# Reading a nanobody interface with YggL

The target was the 50S ribosome-binding protein YggL from Achromobacter, possibly a single domain of it: MQLYAAAHKPPSHLLDFIAREVSVRTYRSIAPVNGRLRQLNRRQRKKLHVGEFQELHFEVRGSLVSGIDEDAFLDEFIAWIESCNLYFAGGFNEGEIGGIVLAGVGSPTEEQRQSVVRWFKERPEVAEVEAGNFQDSFYGYD

The starting binder was a nanobody (VHH): QVQLQESGGGLVQAGGSLRLSCAASGSISSSDIMGWYRQAPGKQREFVAISKNENTLYAGSVKGRFTISRDNAKNTVYLQMNSLEPEDTAVYYCNVNKDKGQYWGQGTQVTVSA

Predicted complex (target, then binder):
Amino acid sequence: MQLYAAAHKPPSHLLDFIAREVSVRTYRSIAPVNGRLRQLNRRQRKKLHVGEFQELHFEVRGSLVSGIDEDAFLDEFIAWIESCNLYFAGGFNEGEIGGIVLAGVGSPTEEQRQSVVRWFKERPEVAEVEAGNFQDSFYGYD
Amino acid sequence: QVQLQESGGGLVQAGGSLRLSCAASGSISSSDIMGWYRQAPGKQREFVAISKNENTLYAGSVKGRFTISRDNAKNTVYLQMNSLEPEDTAVYYCNVNKDKGQYWGQGTQVTVSA
Repeated sequence: MQLYAAAHKPPSHLLDFIAREVSVRTYRSIAPVNGRLRQLNRRQRKKLHVGEFQELHFEVRGSLVSGIDEDAFLDEFIAWIESCNLYFAGGFNEGEIGGIVLAGVGSPTEEQRQSVVRWFKERPEVAEVEAGNFQDSFYGYD
Repeated sequence: QVQLQESGGGLVQAGGSLRLSCAASGSISSSDIMGWYRQAPGKQREFVAISKNENTLYAGSVKGRFTISRDNAKNTVYLQMNSLEPEDTAVYYCNVNKDKGQYWGQGTQVTVSA
């Protein structure tokens, strides 16, 4: 089953994540260490977003050549990434597109991260692209 | 640094064709972006066509009439312009994006008379 952001129920966990993005420095690094994961049952791991319920994201940033219709490019990227069951939260600043990529359920895979990078690299209007490492969406920086 | 030299501009009647060439100094790989922009009198410079890794993108106003191509061994990009209209009258500029740098030629005039 595929989810499309504009035509389906809004993914409320993405809205919650986007609202927390500004407050990322207030996250505690409180994710249970590996030894504590075996002390939790499945319900506890799901509520804490750890173990098999960990949710990750990655940052992507790209630059476009001059004179490109940025809104049209963004629309094409959004349509493509959502067809992959991924979501993008970000935008343009003076020819540079940047933001974070999230899965609708769980975490993006490394194959999906490379697919996003490849999509940008294959676009003739994209001069550069970079993707960040996976970061936990619920537990933050120390 | 990349230096660019355009050629092939001129005067042509509506419905006619022209082929622009742009030679780049230095080595240009297929992953570098080569393309064409144009500026008509009293207007801002606008995107015409670009090429990267065998992929192309055209402005809507020229799609189907113009064809960009390149010869990477000669570090050269071409713009074949068919079915020219007076609205295509402009200075055409060659552009290269390479290694975080953007490079422009001096431009070549294309004038399309009715």

The site comprised two stretches of the target: a loop from Val65 to Ile68, and a segment running from a helix (Phe120 to Glu122) through a loop (Arg123 to Val126) into a strand (Ala127 to Glu130). The nanobody met the first mainly with its framework and CDR3, and the second mainly with CDR2, while CDR1 touched both. Residues are numbered sequentially along each chain, without an antibody numbering scheme.

All structures and changes in binding described here were computed, and none was checked by experiment.

## 1. Position 50

The first mutant carried serine in place of Ile50, a CDR2 residue that packed against target Pro124 and Glu125. The mutation was predicted to strengthen binding, and this became the current lead.

Ser50 hydrogen-bonded to the backbone of target Pro124, and binder Leu57 gained contacts with target Ile68 and Pro124. A small hydroxyl probably suited the exposed backbone better than a bulky hydrocarbon did, enough to outweigh lost contacts with target Val65 and Ser66.

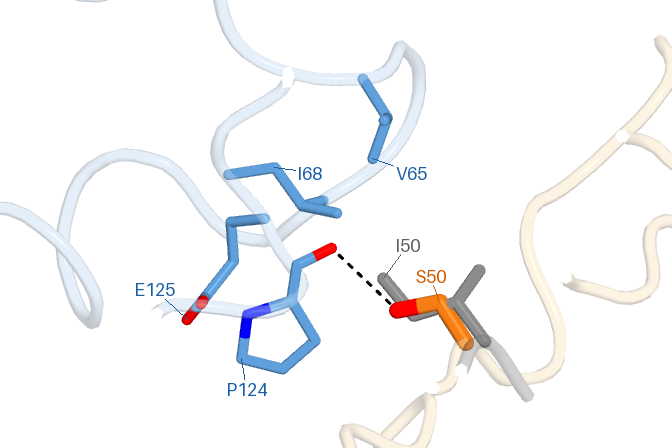
Serine in place of Ile50 near target Val65, Ile68, Pro124 and Glu125, with the old side chain gray, the new one orange and target residues blue. Here and below, any dashes link polar atoms that lie close in one sampled model; only those that persist from model to model count as bonds in the text.

## 2. Position 99

Serine went in place of Asp99, which sat in CDR3 without a steady target contact. The calculation disfavored it.

Ser99 packed against target Glu128 and binder Asn97 regained target Val65, but binder Lys100 lost its contact with Glu128. Aspartate may have helped position that lysine.

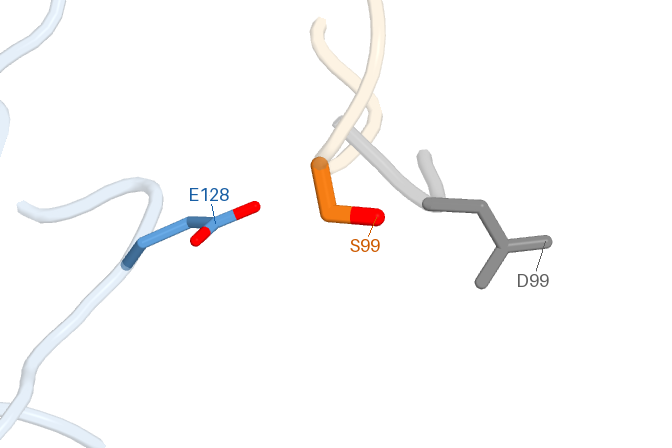
Serine in place of Asp99, beside target Glu128.

## 3. Positions 33 and 97

This mutant combined phenylalanine in place of Ile33 (CDR1) with leucine in place of Asn97 (CDR3). Ile33 packed against target Val65 and Ala127, which Asn97 only grazed. The predicted effect was strongly negative.

No reliable binding pose emerged. Added bulk may have crowded this patch, but neither mutation could be blamed individually.

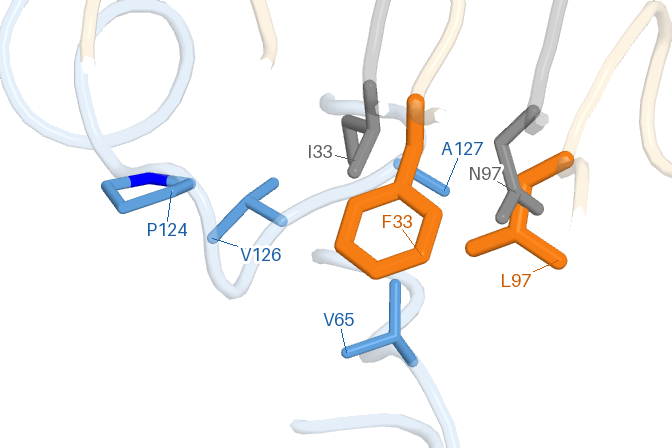
Phenylalanine in place of Ile33 and leucine in place of Asn97, with target Val65, Pro124, Val126 and Ala127.

## 4. Position 97

Leucine in place of Asn97 was then tried alone, at the same light contact with target Val65 and Ala127. The modelled interaction became much weaker.

Again the pose was uncertain, so leucine sufficed to cause such a loss. Despite the hydrophobic neighbors, the position seemed to need asparagine's shape or polar amide.

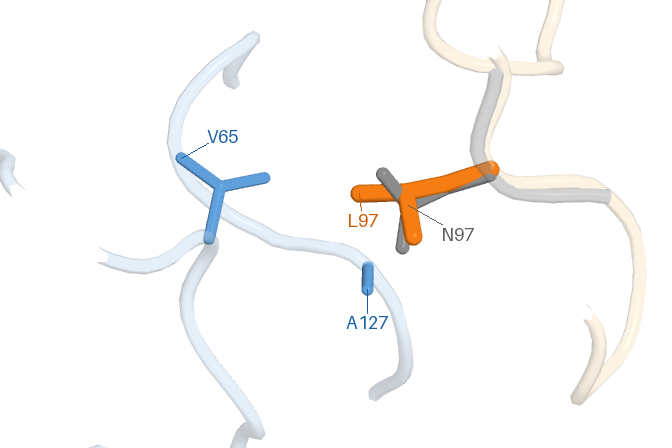
Leucine in place of Asn97, near target Val65 and Ala127.

## 5. Positions 52 and 57

CDR2 received tryptophan in place of Lys52 and asparagine in place of Leu57. Lys52 hydrogen-bonded to the backbone of target Lys121 and Val126 and packed along Lys121, Arg123 and Pro124. Leu57 rested on target Ile68, Pro124 and Glu125. The pair was predicted to weaken binding greatly.

The complex could not be modelled with confidence. Tryptophan cannot reproduce a lysine amine's bonds to several carbonyls, which is a plausible cause, although Asn57 may have contributed.

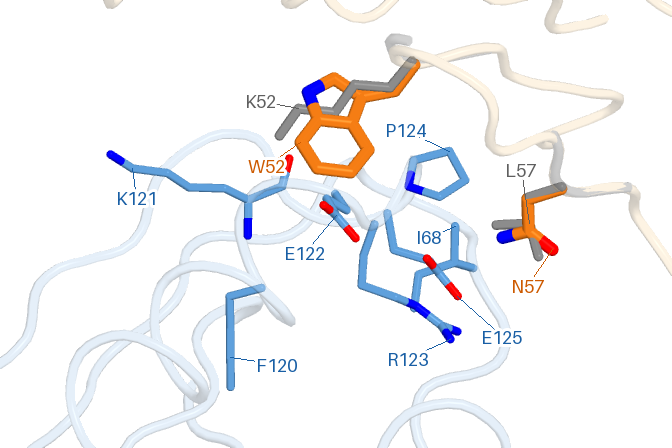
Tryptophan in place of Lys52 and asparagine in place of Leu57, laid onto the earlier design's pose, with target Ile68 and Phe120 through Glu125.

## 6. Position 55

Next came serine in place of Asn55, a CDR2 residue that hydrogen-bonded to the backbone of target Glu122 and packed on Pro124. The calculation strongly disfavored this mutant.

Ser55 kept the packing but lost the hydrogen bond, presumably because it was too short to reach the end of the helix.

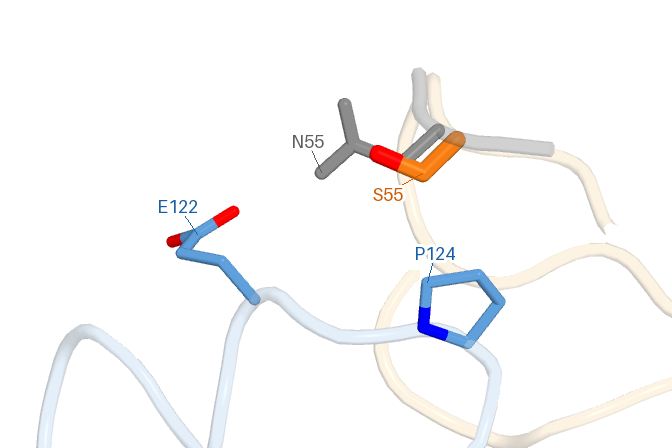
Serine in place of Asn55, with target Glu122 and Pro124.

## 7. Position 53

Arginine was put in place of Asn53, a CDR2 residue that brushed target Lys121 and Glu122. Predicted binding was essentially unchanged, and the current lead stayed.

Arg53 remained just as peripheral and formed no steady salt bridge with Glu122. Binder Tyr37 regained its packing on target Ser66, with no evident benefit.

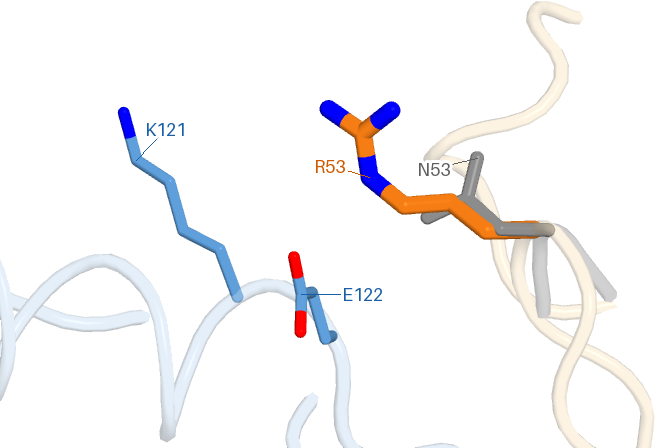
Arginine in place of Asn53, near target Lys121 and Glu122.

## 8. Positions 56 and 97

This mutant had tryptophan in place of Thr56 (CDR2) and methionine in place of Asn97. Thr56 lightly touched target Pro124, as Asn97 did Val65 and Ala127. A large loss of binding was predicted.

No dependable pose was found. Methionine may have repeated leucine's problem at position 97, but its effect was not separated from tryptophan's.

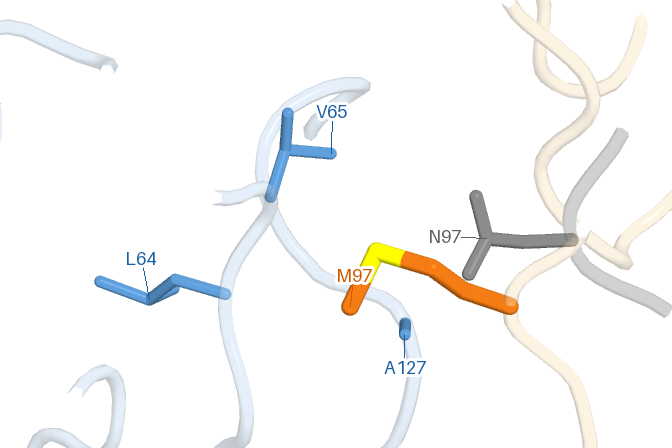
Methionine in place of Asn97, with target Leu64, Val65 and Ala127.

## 9. Position 33

Valine went in place of Ile33, which packed against target Val65 and Ala127. The modelled interaction grew stronger, and this mutant became the current lead, retaining Ser50.

Val33 touched only Val65, while binder Asn97 now packed on target Ala127 and binder Tyr37 on target Ser66. Removing one carbon apparently let the neighbors settle closer.

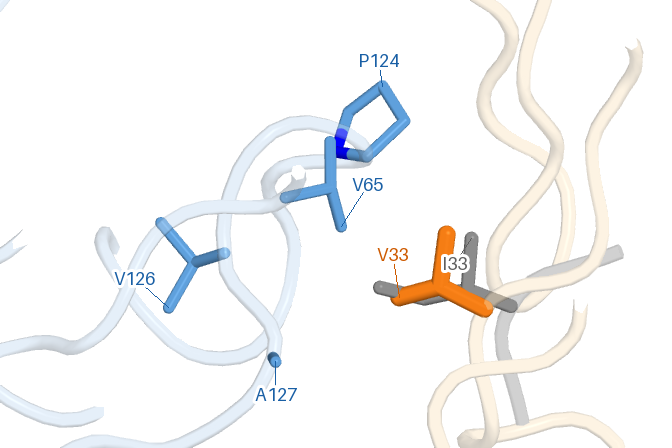
Valine in place of Ile33, with target Val65, Pro124, Val126 and Ala127.

## 10. Positions 57 and 99

Histidine in place of Leu57 was paired with serine in place of Asp99. Leu57 lay against target Ile68, Pro124 and Glu125, and Asp99 skimmed target Glu128. The predicted effect was neutral, and neither mutation was kept.

His57 gave up Ile68 but added a hydrogen bond to Glu125, while binder Asn97 lost target Ala127. Since Ser99 alone had been disfavored, histidine may have offset its cost.

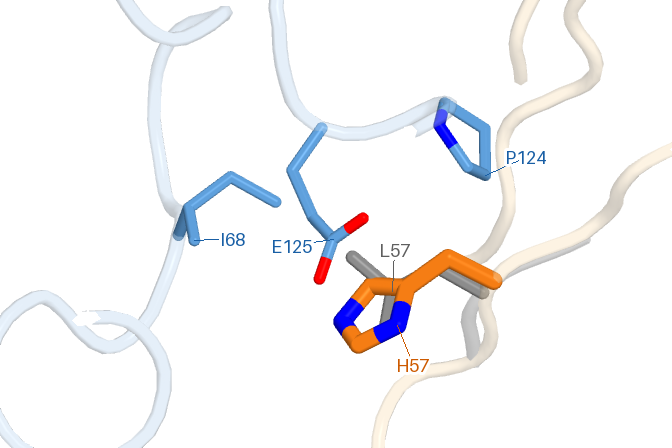
Histidine in place of Leu57, with target Ile68, Pro124 and Glu125.

## 11. Position 51

Glutamate was tried in place of Ser51, a CDR2 residue in marginal contact with target Pro124. The calculation showed no clear preference, so Ser51 stayed.

Contacts were unchanged, suggesting that this side chain pointed away from the interface.

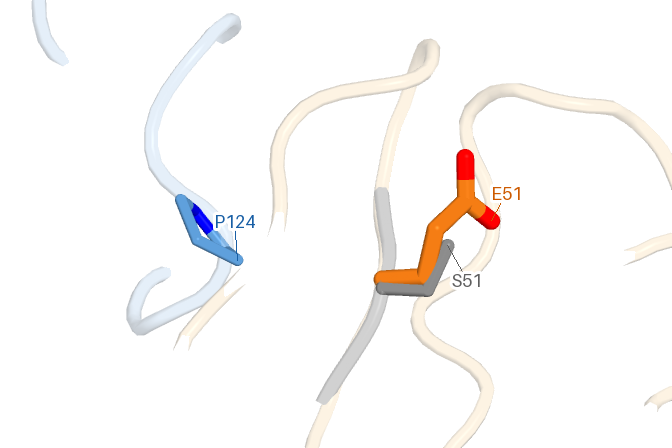
Glutamate in place of Ser51, near target Pro124.

## 12. Positions 97 and 99

CDR3 received lysine in place of Asn97 and glycine in place of Asp99. Asn97 now packed on target Val65 and Ala127, while Asp99 hardly reached target Glu128. The modelled interaction weakened sharply.

The mutant had no convincing pose. A long, charged lysine could have fitted poorly against the hydrophobic patch, glycine could have loosened the loop, or both.

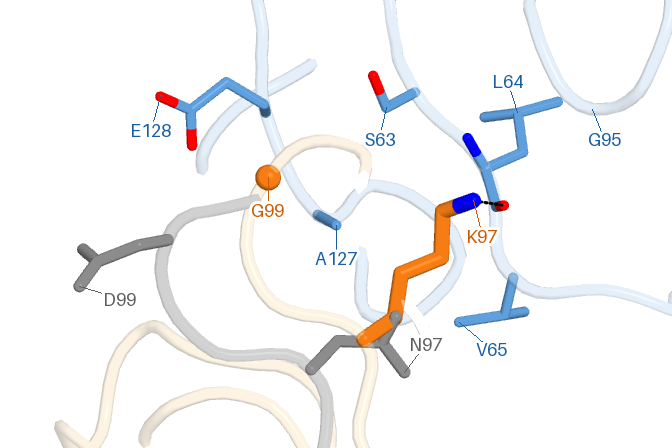
Lysine in place of Asn97 and glycine in place of Asp99, with target residues including Val65, Ala127 and Glu128.

## 13. Position 99

Isoleucine went in place of Asp99, at the fringe of target Glu128. This was predicted to weaken binding substantially.

Ile99 made equally little contact, yet binder Lys52 lost its packing on target Lys121, and binder Asn97 its packing on target Ala127. The effect was probably indirect, perhaps through the shape of CDR3.

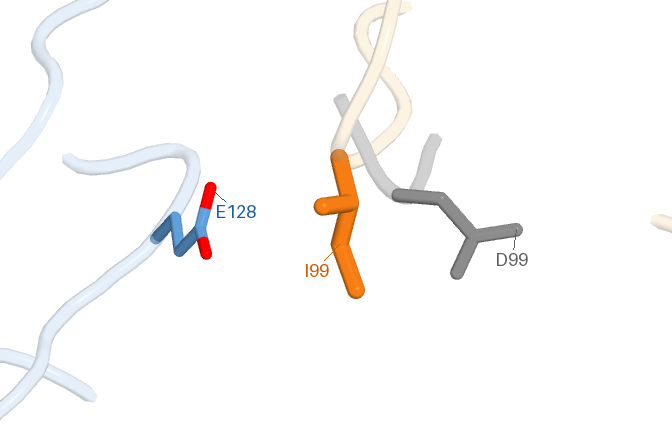
Isoleucine in place of Asp99, beside target Glu128.

## 14. Positions 54 and 57

This mutant joined aspartate in place of Glu54 with histidine in place of Leu57, both in CDR2. Glu54 had no steady target contact, and Leu57 packed on target Ile68, Pro124 and Glu125. The calculation favored the pair, and both mutations entered the current lead.

Asp54 also made no steady contact. His57 packed on Pro124 and Glu125, without the hydrogen bond seen in mutant 10. These contacts did not explain the gain, and neither mutation was tested alone.

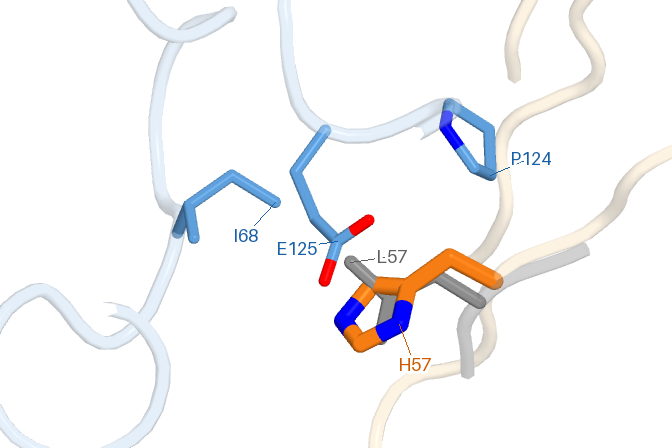
Histidine in place of Leu57, near target Ile68, Pro124 and Glu125.

## 15. Position 29

Threonine was put in place of Ser29, a CDR1 residue with no steady target contact. The modelled interaction stayed about the same, and the mutation was not kept.

Thr29 also stood clear of the target, so its extra methyl group presumably had nothing to meet.

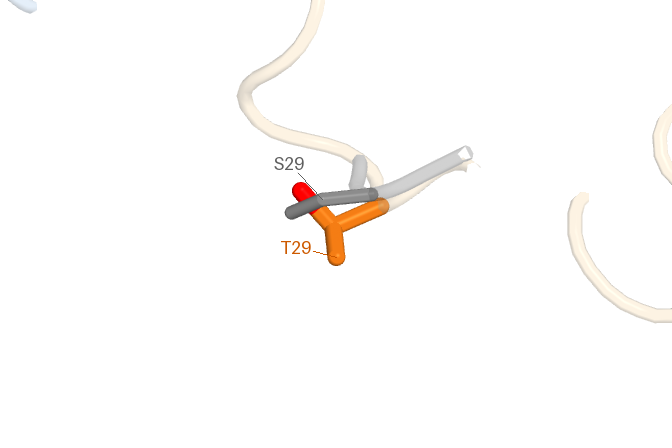
Threonine in place of Ser29, with no target residue close enough to draw.

## 16. Positions 29 and 99

Threonine in place of Ser29, away from the target, was combined with serine in place of Asp99, which grazed target Glu128. The predicted effect was negative.

Binder Tyr37 gained a hydrogen bond to target Ser66, but CDR3 lost three contacts: Asn97's packing on target Ala127, Lys100's backbone bond to target Glu128, and Gln102's bond to target Ser66, which the current lead had regained. Because Thr29 alone had been neutral, Ser99 was the likelier cause.

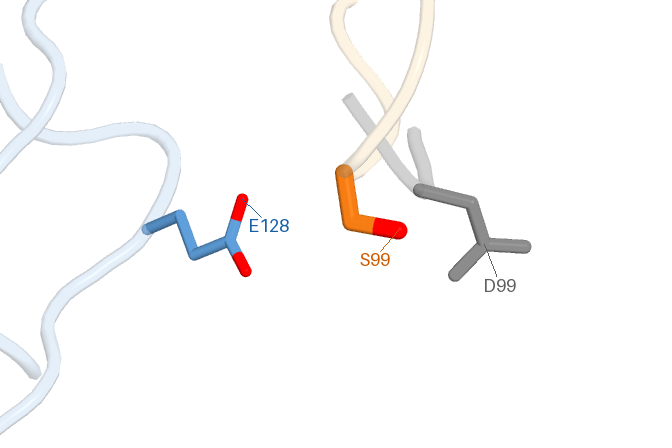
Serine in place of Asp99, near target Glu128.

## 17. Position 97

Serine went in place of Asn97, which packed against target Val65 and Ala127. The mutation was predicted to weaken binding.

Ser97 scarcely reached either residue, and binder Gln102 lost its hydrogen bond to target Ser66. Polarity alone seemed insufficient, with asparagine's size also mattering.

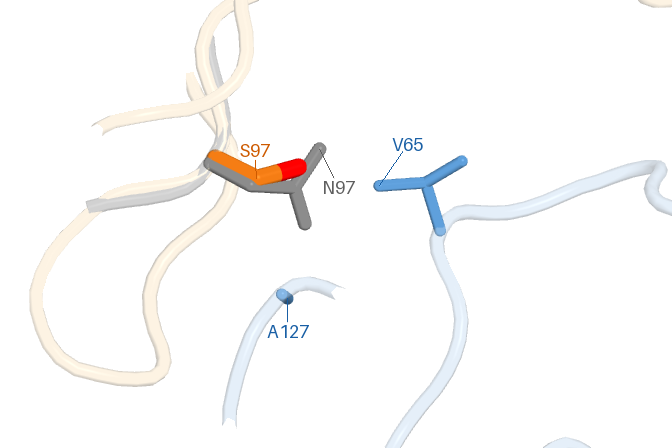
Serine in place of Asn97, with target Val65 and Ala127.

## 18. Positions 57 and 102

This mutant carried serine in place of His57 and glutamate in place of Gln102. His57 packed on target Pro124 and Glu125, and Gln102 hydrogen-bonded to target Ser66. The calculation disfavored the combination.

Both positions kept their contacts, and Ser57 added a hydrogen bond to Glu125, so the contacts did not account for the loss. Removing the ring or adding negative charge near an acidic surface might have been responsible.

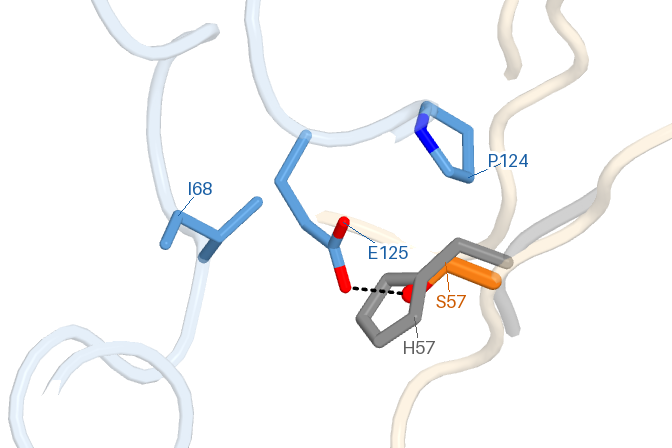
Serine in place of His57, with target Ile68, Pro124 and Glu125.

## What the target wants

The best design was mutant 14, carrying Val33, Ser50, Asp54 and His57. It had a confidently modelled interface and was predicted to bind far more strongly than the starting nanobody.

Its sequence was: QVQLQESGGGLVQAGGSLRLSCAASGSISSSDVMGWYRQAPGKQREFVASSKNDNTHYAGSVKGRFTISRDNAKNTVYLQMNSLEPEDTAVYYCNVNKDKGQYWGQGTQVTVSA

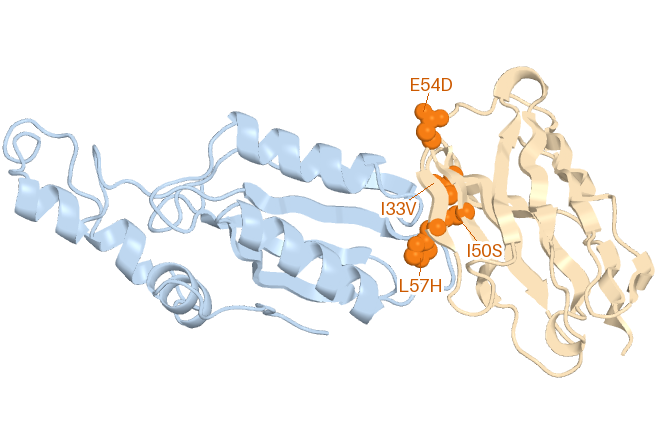
The final complex, with the target pale blue, the binder pale orange and side chains that differ from the start as orange spheres.

The predictions favored a CDR2 that hydrogen-bonded to the target's exposed backbone: a small hydroxyl at position 50 for Pro124, a long amine at 52 for Lys121 and Val126, and an amide at 55 for Glu122. Histidine at 57, lying on target Pro124 and Glu125, was favored together with Asp54.

Around target Val65 and Ala127, they favored modest side chains, with valine at binder position 33 and asparagine at 97. Framework Tyr37 and Phe47, never varied, covered target Ser66 to Ile68, while binder Gln102 bonded to target Ser66 and binder Lys100 met target Glu128.

The changes to avoid, by these predictions, were shortening Asn55, replacing Asn97 with either larger or smaller residues, and replacing Asp99 despite its slight contact. Mutants that introduced phenylalanine or tryptophan were also strongly disfavored, though each carried a second mutation. The substitutions tried at binder positions 29, 51 and 53 made little predicted difference.